Substitutions in a minibinder against a Sphingomonas MarR family regulator

The target was a MarR family transcriptional regulator from Sphingomonas.

Target sequence: MGGMIIPDMLQRRDTAKLHLRATTAPLPDGSMVFADVATRGDAAAGAAPGERARAIYEARRRRDTMLGNAGPLFHDPAWDIMLDLFVRGEQQEVVSVSSACVASCAPHSTALRCLKAMERKGLVAFERDPFDKRRRFVALNRDMRDRMADWLAEC

Starting binder sequence: PRFDALRDFLRRNRDEAEDFFSYFLGEDFKDLERLLRSFDNRDSEDSFDGFIQFLKDLASLFYGDDDEDFREFKDYLDFLKDFFRRNA

Structure prediction before any mutation:
């Protein structure tokens, strides 16, 4: 097991790729999805919709337990992903693509296809982590987040 | 034991694994371990092959099949799959 080797291609390229990853010019703060979320003036209202989104998400998990082996008939990975991204976005949490897939509670390949479709439909975006440019995260587009907040306020 | 063997390998080589996998997947080590655990909790031999395939699919969000580095990454994942199938 300890004899496994990291490929030479990664080692030879690390300097060049590190140069590309670090970029020679920092991105403006306005390009960060976190900045859009953090600049909302209705933080208290955002907290209330976030609490509602969490409650809906958790109720769906309780339903899964109640349904047992019939639960997969009722899965809706896109909606579960959207709820999770809303909750964690309100907490200013960075959400990796793999973490979003896990939150969907669906088979991981299904979740990944779903995220790809959601990105094509303009519901989510894949962005670079402002604190580690190698990392990527997924977030609701700002317009979609605003519409979800309004919808959650009516729940 | 295949997931345990892979997990131990990744932990022993944490810095290199994080650099290697974050470059292609956009995932840090914590998220990679969480992902690995989610496949492991489904407990089948097909789960290990599914995990490897999922890593390829995840990277394909960011790289096209014409990218030479991405093709080498996929070959390395196949090497890991075969290695741990034979030696776990």
């Amino acid at each position: 097991m300890g004899g496994m080797i990291i490929p030479d291609m990664l080692q030879r390229r690390d300097t060049a790729k590190l140069h590309l990853r670090a970029t020679t010019a920092p991105l403006p703060d306005g390009s960060m999805v976190f900045a859009d979320v953090a600049t909302r003036g209705d933080a208290a209202a955002g907290a209330a919709p976030g609490e509602r989104a969490r409650a809906i998400y958790e109720a769906r998990r309780r339903r899964d337990t109640m349904l047992g082996n019939a639960g997969p008939l009722f899965h809706d990975p896109a909606w579960d992903i959207m709820l999770d991204l809303f909750v964690r976005g309100e907490q200013q949490e960075v959400v990796s693509v793999s973490s979003a897939c896990v939150a969907s509670c669906a088979p991981h390949s299904t979740a990944l296809r779903c995220l790809k479709a959601m990105e094509r439909k303009g519901l989510v975006a894949f962005e670079r982590d402002p604190f580690d440019k190698r990392r990527r995260f997924v977030a609701l587009n700002r317009d979609m987040r605003d519409r979800m907040a309004d919808w959650l306020a009516e729940c | 034991p295949r997931f345990d063997a892979l997990r131990d390998f990744l932990r022993r080589n944490r810095d290199e694994a994080e650099d290697f996998f974050s470059y292609f997947l956009g995932e840090d080590f914590k998220d990679l371990e969480r992902l690995l655990r989610s496949f492991d909790n489904r407990d089948s031999e097909d789960s290990f092959d599914g995990f490897i395939q999922f890593l390829k699919d995840l990277a394909s969000l960011f790289y096209g099949d014409d990218d030479e580095d991405f093709r080498e990454f996929k070959d390395y994942l196949d090497f890991l799959k075969d290695f741990f199938r034979r030696n776990a």

All structures and binding effects were predicted from computer models of the interface, not measured.

The first candidate carried Y23Q in binder helix 2, where the tyrosine only grazed target R21. The substitution was predicted to be harmless but no help, and was not kept. Glutamine brushed target L10 and R13, while binder L80 and F84 lost contact with target M4.

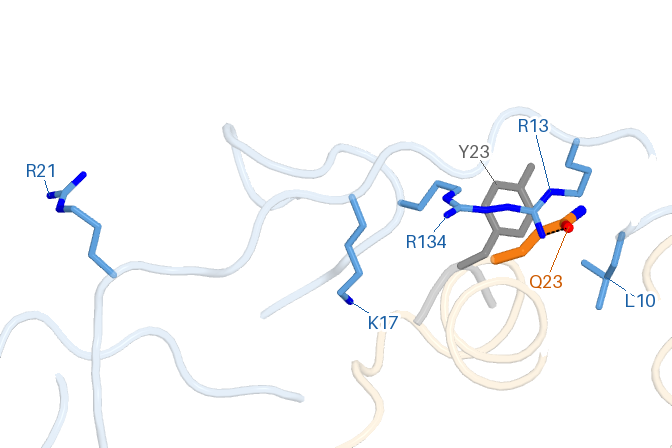
Y23Q near target L10, R13 and R21, with the old side chain gray, the new one orange and target residues blue. The close-ups each come from a single predicted structure, whose polar contacts are dashed; the text goes by what most predictions agree on, which may be fewer bonds.

S22L replaced a neighboring serine that lightly touched target R134. It was predicted to stabilize the complex, and this became the best design so far. Leucine rested against target R134 and R135, probably covering the nonpolar stems of these arginines better than serine could. Binder F79, L80 and F83 lost contact with target M4.

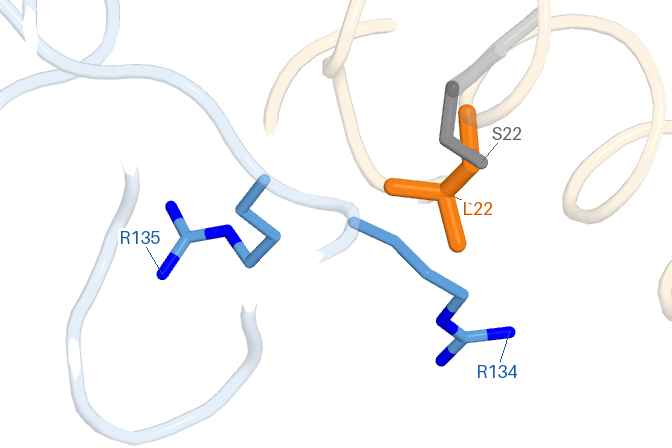
S22L beside target R134 and R135.

Next came F20M, L25P, F54Q and E72W together. Binder F20 had contacted target P7 and L10, L25 had grazed L18 and R136, F54 had lain against C101, H108 and L112, and E72 had touched M9 and paired with R13. The set was predicted to be very harmful and was dropped. No reliable binding arrangement emerged. A proline in helix 2 or the loss of aromatic packing could have been responsible, but the effects were not separable.

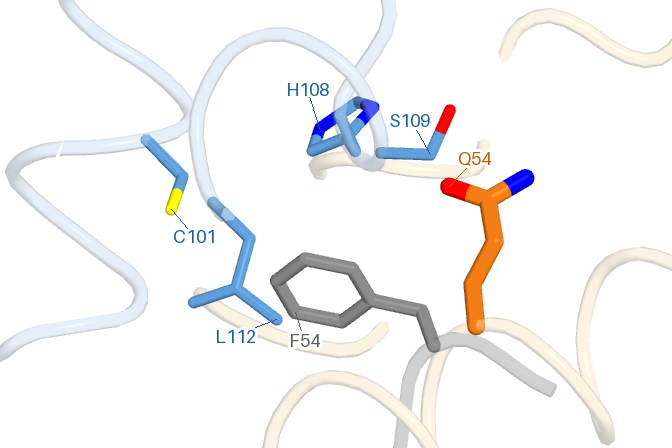
F54Q overlaid on the earlier pose, with target C101, H108 and L112.

Y63L altered a binder loop residue that only skimmed target L18 and R21. The prediction was a less stable complex, so tyrosine stayed. Leucine made no lasting target contact. Binder D31 lost its salt bridge to target R135 and L61 its contact with L112, although other contacts formed. The cost may therefore have been indirect.

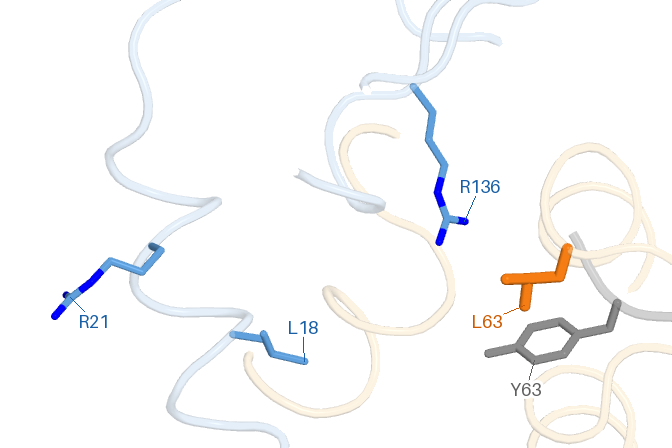
Y63L near target L18, R21 and R136.

Another candidate combined E27K, L58F, E68L and Y76H. Binder E27 had hydrogen-bonded to the target's S96–S98 segment, L58 had touched V97, and Y76 had lain against I5 and P7, bonding to the I5 backbone. E68 had no consistent partner. The combination was predicted to destabilize the complex severely and was discarded. Its placement was uncertain. Lysine cannot accept hydrogen bonds as glutamate does, which offered one possible cause.

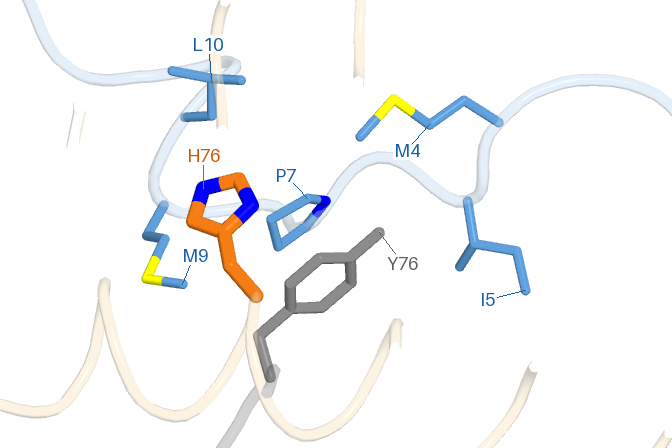
Y76H overlaid on the earlier pose, with target I5, P7 and M9.

Y23K removed a ring that, in the best design so far, lay against target R13, D14, T15 and L18. Predicted stability was essentially unchanged, and the substitution was not adopted. Lysine found no steady partner, the binder shifted, and its E72 lost the salt bridge to target R13. As with glutamine, the ring appeared dispensable.

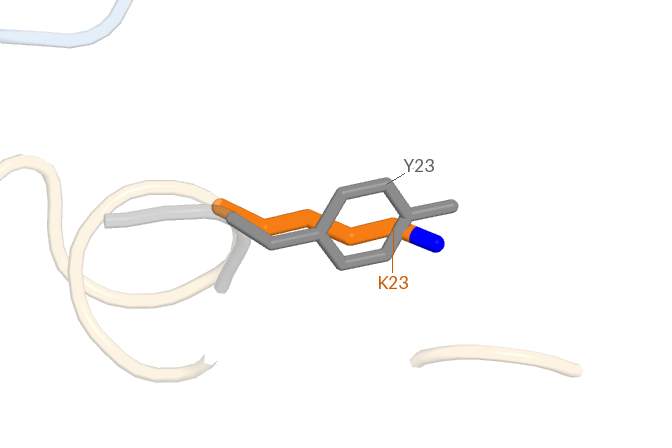
Y23K, with the old binder overlaid on the new pose and no target residue close enough to draw.

F9Y, F20Y, D31R and Y76F were then applied together. Binder F9 had touched target M4, F20 had touched P7 and L10, and Y76 had met I5 and P7. D31 had hydrogen-bonded to target S96 and paired with R135. Predicted to be strongly harmful, this candidate was rejected. It could not be placed reliably. Arginine facing target R135 might have been repelled, though the aromatic changes could also have contributed.

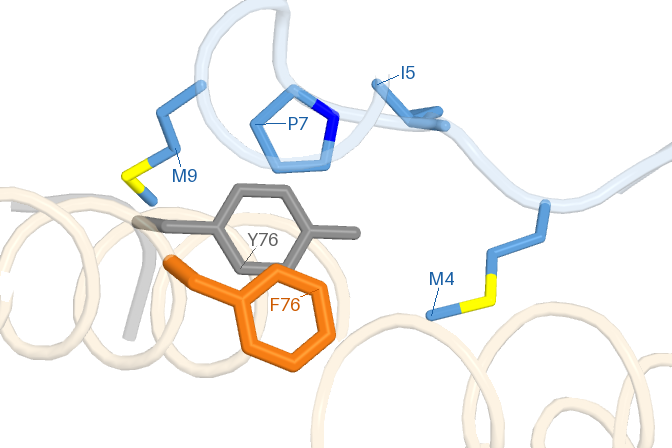
Y76F overlaid on the earlier pose, with target M4, I5 and P7.

L58F alone enlarged a helix 4 residue that contacted target V97. A large destabilization was predicted, and leucine was retained. Phenylalanine reached both V97 and L112 on the target, but the binder moved. Its D19 lost the salt bridge to target R134, L22 left R135, and E27 approached the like-charged D132. The ring was probably too bulky for this site.

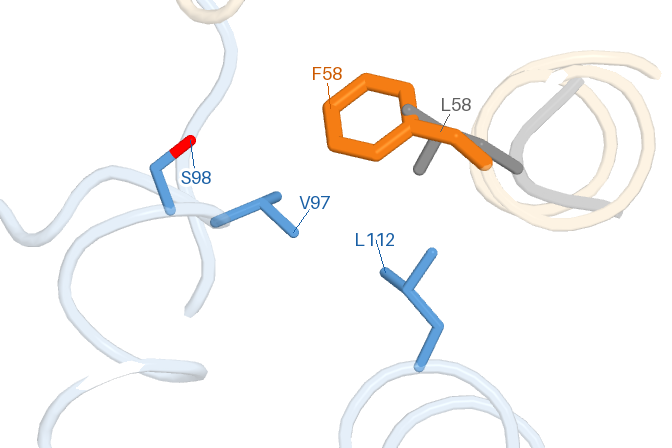
L58F with target V97, S98 and L112.

F62K changed a helix 4 ring that rested against target A22 and R136. It was predicted to be very harmful and was not kept. The model gave no dependable arrangement. Lysine presumably gave up broad nonpolar contact while bringing positive charge to an arginine-rich surface.

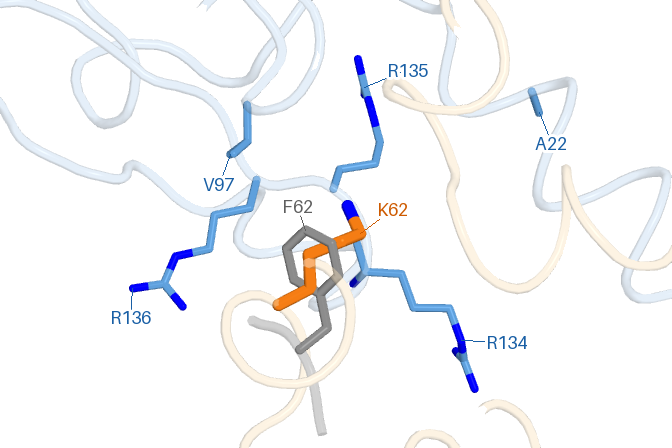
F62K near target A22, V97 and R136.

The next candidate carried E27L, D31W, F54Q and F73Y. Binder E27 and D31 had hydrogen-bonded around target S96, F54 had covered C101, H108 and L112, and F73 had no regular target contact. Together they were predicted to destabilize the complex greatly, and none was retained. No trustworthy pose remained. Placing nonpolar groups against serines and a polar group against a largely nonpolar patch probably suited neither site.

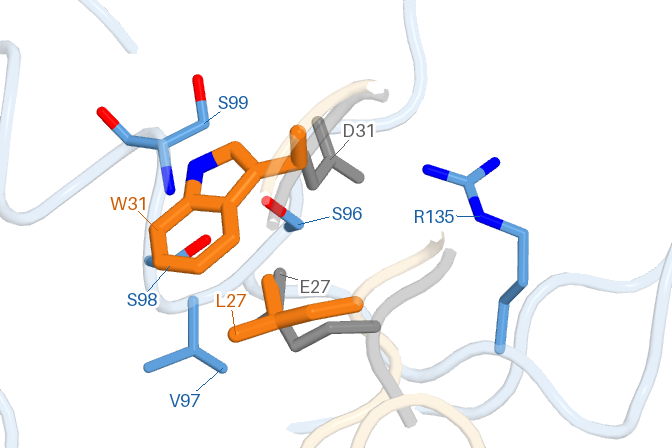
D31W and E27L overlaid on the earlier pose, with target S96, S98 and R135.

D31Q singled out the helix 3 aspartate that bonded to target S96 and R135. Even alone, this was predicted to be highly harmful, so aspartate remained. The binder's position became uncertain. Glutamine is longer and uncharged, which suggested that the site favored a short acidic side chain.

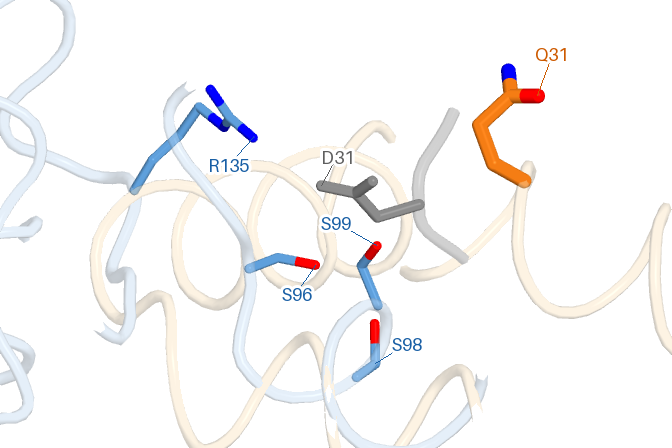
D31Q overlaid on the earlier pose, with target S96 and R135.

E27P replaced the loop glutamate that hydrogen-bonded to target S96 and S98 and to the backbone of V97 and S98. Predicted stability fell sharply, and the candidate was set aside. No convincing pose was found. Proline offers no side-chain hydrogen bonds and restricts the backbone, and either could have disrupted this anchor.

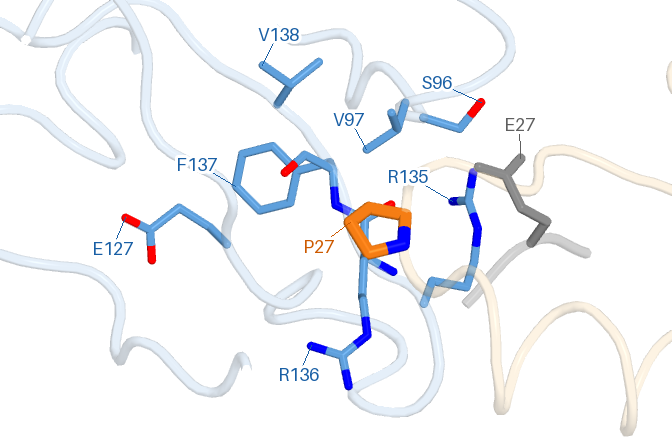
E27P overlaid on the earlier pose, with target S96, V97 and R135.

E72Q neutralized a helix 5 glutamate that touched target M9 and formed a salt bridge with R13. The predicted effect was negligible, leaving the best design so far unchanged. Glutamine kept the M9 contact without the salt bridge, so the charge apparently added little.

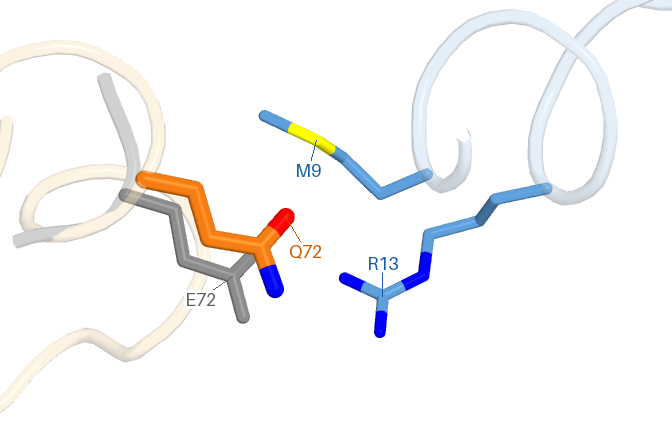
E72Q with target M9 and R13.

E72S shortened the same glutamate beside target M9 and R13. This too was predicted to be harmless, with no gain to carry forward. Serine still reached M9, suggesting that side-chain length also mattered little here.

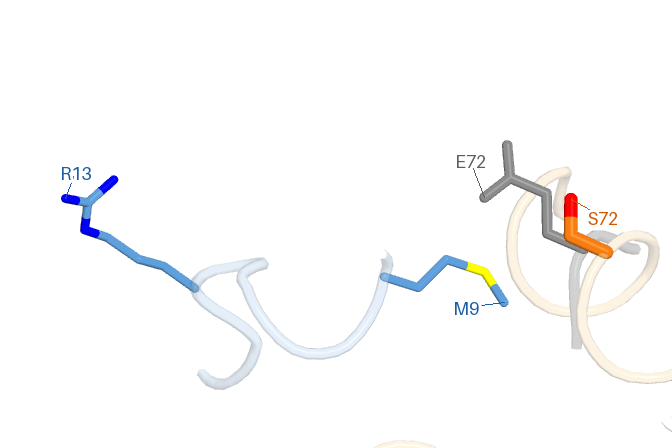
E72S with target M9 and R13.

F62W returned to the ring beside target A22 and R136. Tryptophan was predicted to be helpful and entered the best design so far. It lay against target F126 and R136. Binder L61 gained contact with target V97 and Y23 a backbone hydrogen bond to R136, while D31 packed less against S96. Given the result with lysine, a broad aromatic face seemed to suit this site.

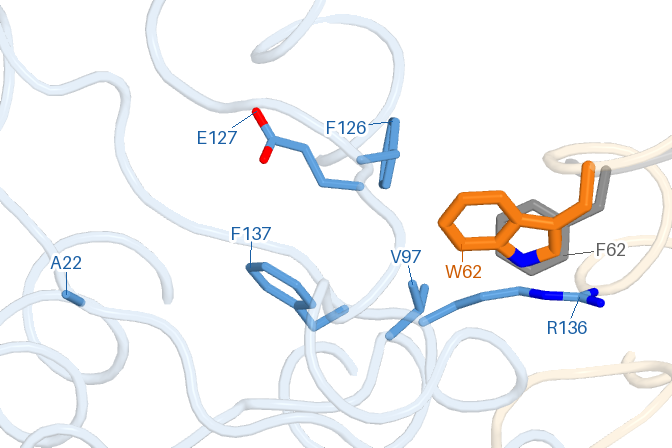
F62W among target V97, F126 and R136.

F24Y, L25I, F39Y and F83Y followed as a group. Binder F24 had touched target R13 and bonded through its backbone to R136, and F39 had rested against H108. L25 and F83 had only grazed target R136 and M1, respectively. The group was predicted to stabilize the complex and was carried forward. Binder Y24 and Y39 added hydrogen bonds to target R13 and H108, Y83 met I5, and I25 still only brushed R136. The new hydroxyls plausibly helped, but no single substitution could be credited. Binder D31 lost its salt bridge to target R135, so that pairing was apparently not essential.

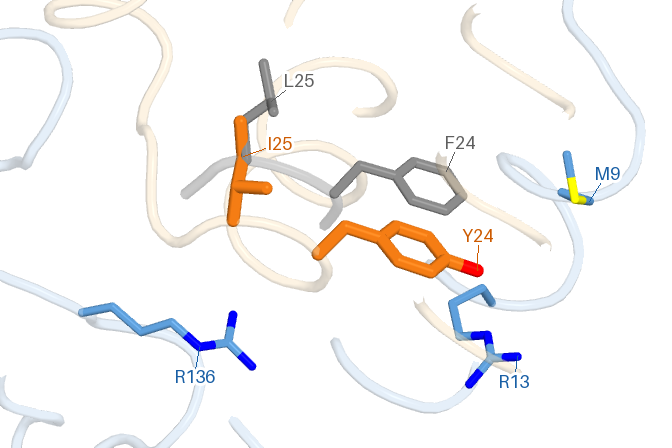
F24Y and L25I with target M9, R13 and R136.

Y83W enlarged the helix 5 residue that now contacted target I5. It was predicted to be neutral and was not adopted. Tryptophan lay against target M1 and G2 instead, perhaps trading one modest contact for another.

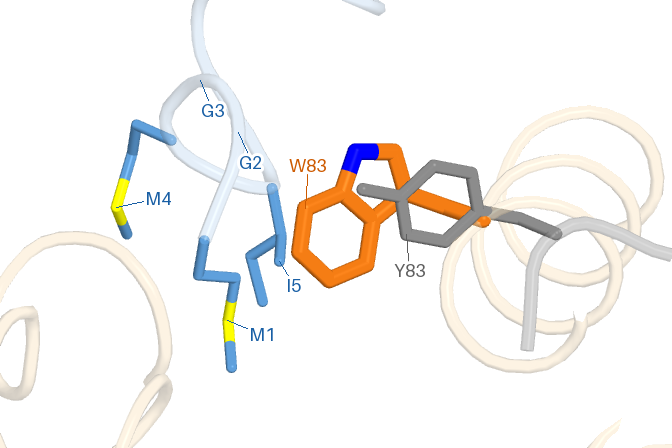
Y83W near target M1, G2 and I5.

F20M, E27N, S38D and Y76F were introduced together. Binder F20 had touched target L10, E27 had bonded along S96–S98, S38 had touched V102 and bonded to H108, and Y76 had contacted P7. The set was predicted to be severely harmful and was discarded. Binder M20 and D38 preserved the earlier contacts, and F76 moved to target I6, M9 and L10. N27 retained only a hydrogen bond to target S98. The diminished network was a likely cause, although it was not isolated.

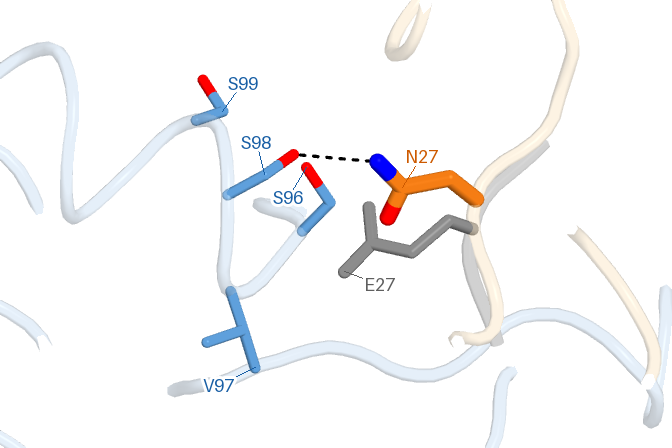
E27N with target S96, V97 and S98.

The best design overall carried S22L, F24Y, L25I, F39Y, F62W and F83Y. It was predicted to form a much more stable complex than the starting binder, with a confidently modelled interface.

Final binder sequence: PRFDALRDFLRRNRDEAEDFFLYYIGEDFKDLERLLRSYDNRDSEDSFDGFIQFLKDLASLWYGDDDEDFREFKDYLDFLKDYFRRNA

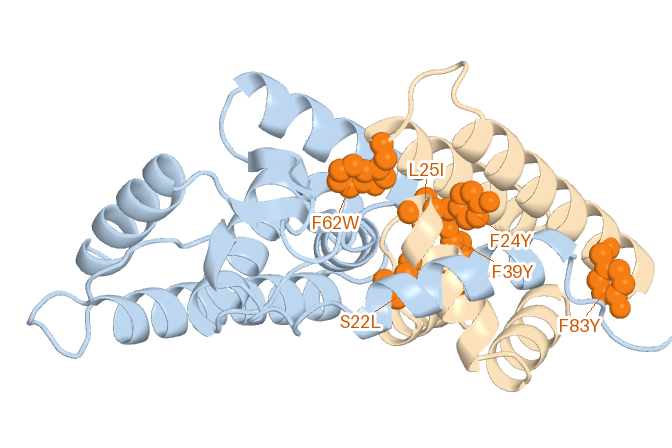
The final complex, with the target pale blue, the binder pale orange and side chains that differ from the start as orange spheres.

Overall, the predictions favored acidic binder residues against target S96–S98, with glutamate at 27 and aspartate at 31. Beside them, binder F54, L58, L61 and W62 covered a largely nonpolar patch including target V97, L112 and F126. Position 62 favored a large aromatic, whereas 58 preferred leucine to phenylalanine. Leucine at binder 22 suited the stem of target R134, and tyrosines at 24 and 39, supported only as part of a group, supplied hydrogen bonds to target R13 and H108. Binder positions 23, 72 and 83 tolerated the alternatives tried. The predictions argued against replacing binder E27 or D31, adding bulk at 58, placing lysine at 62, or exchanging Y63 for leucine.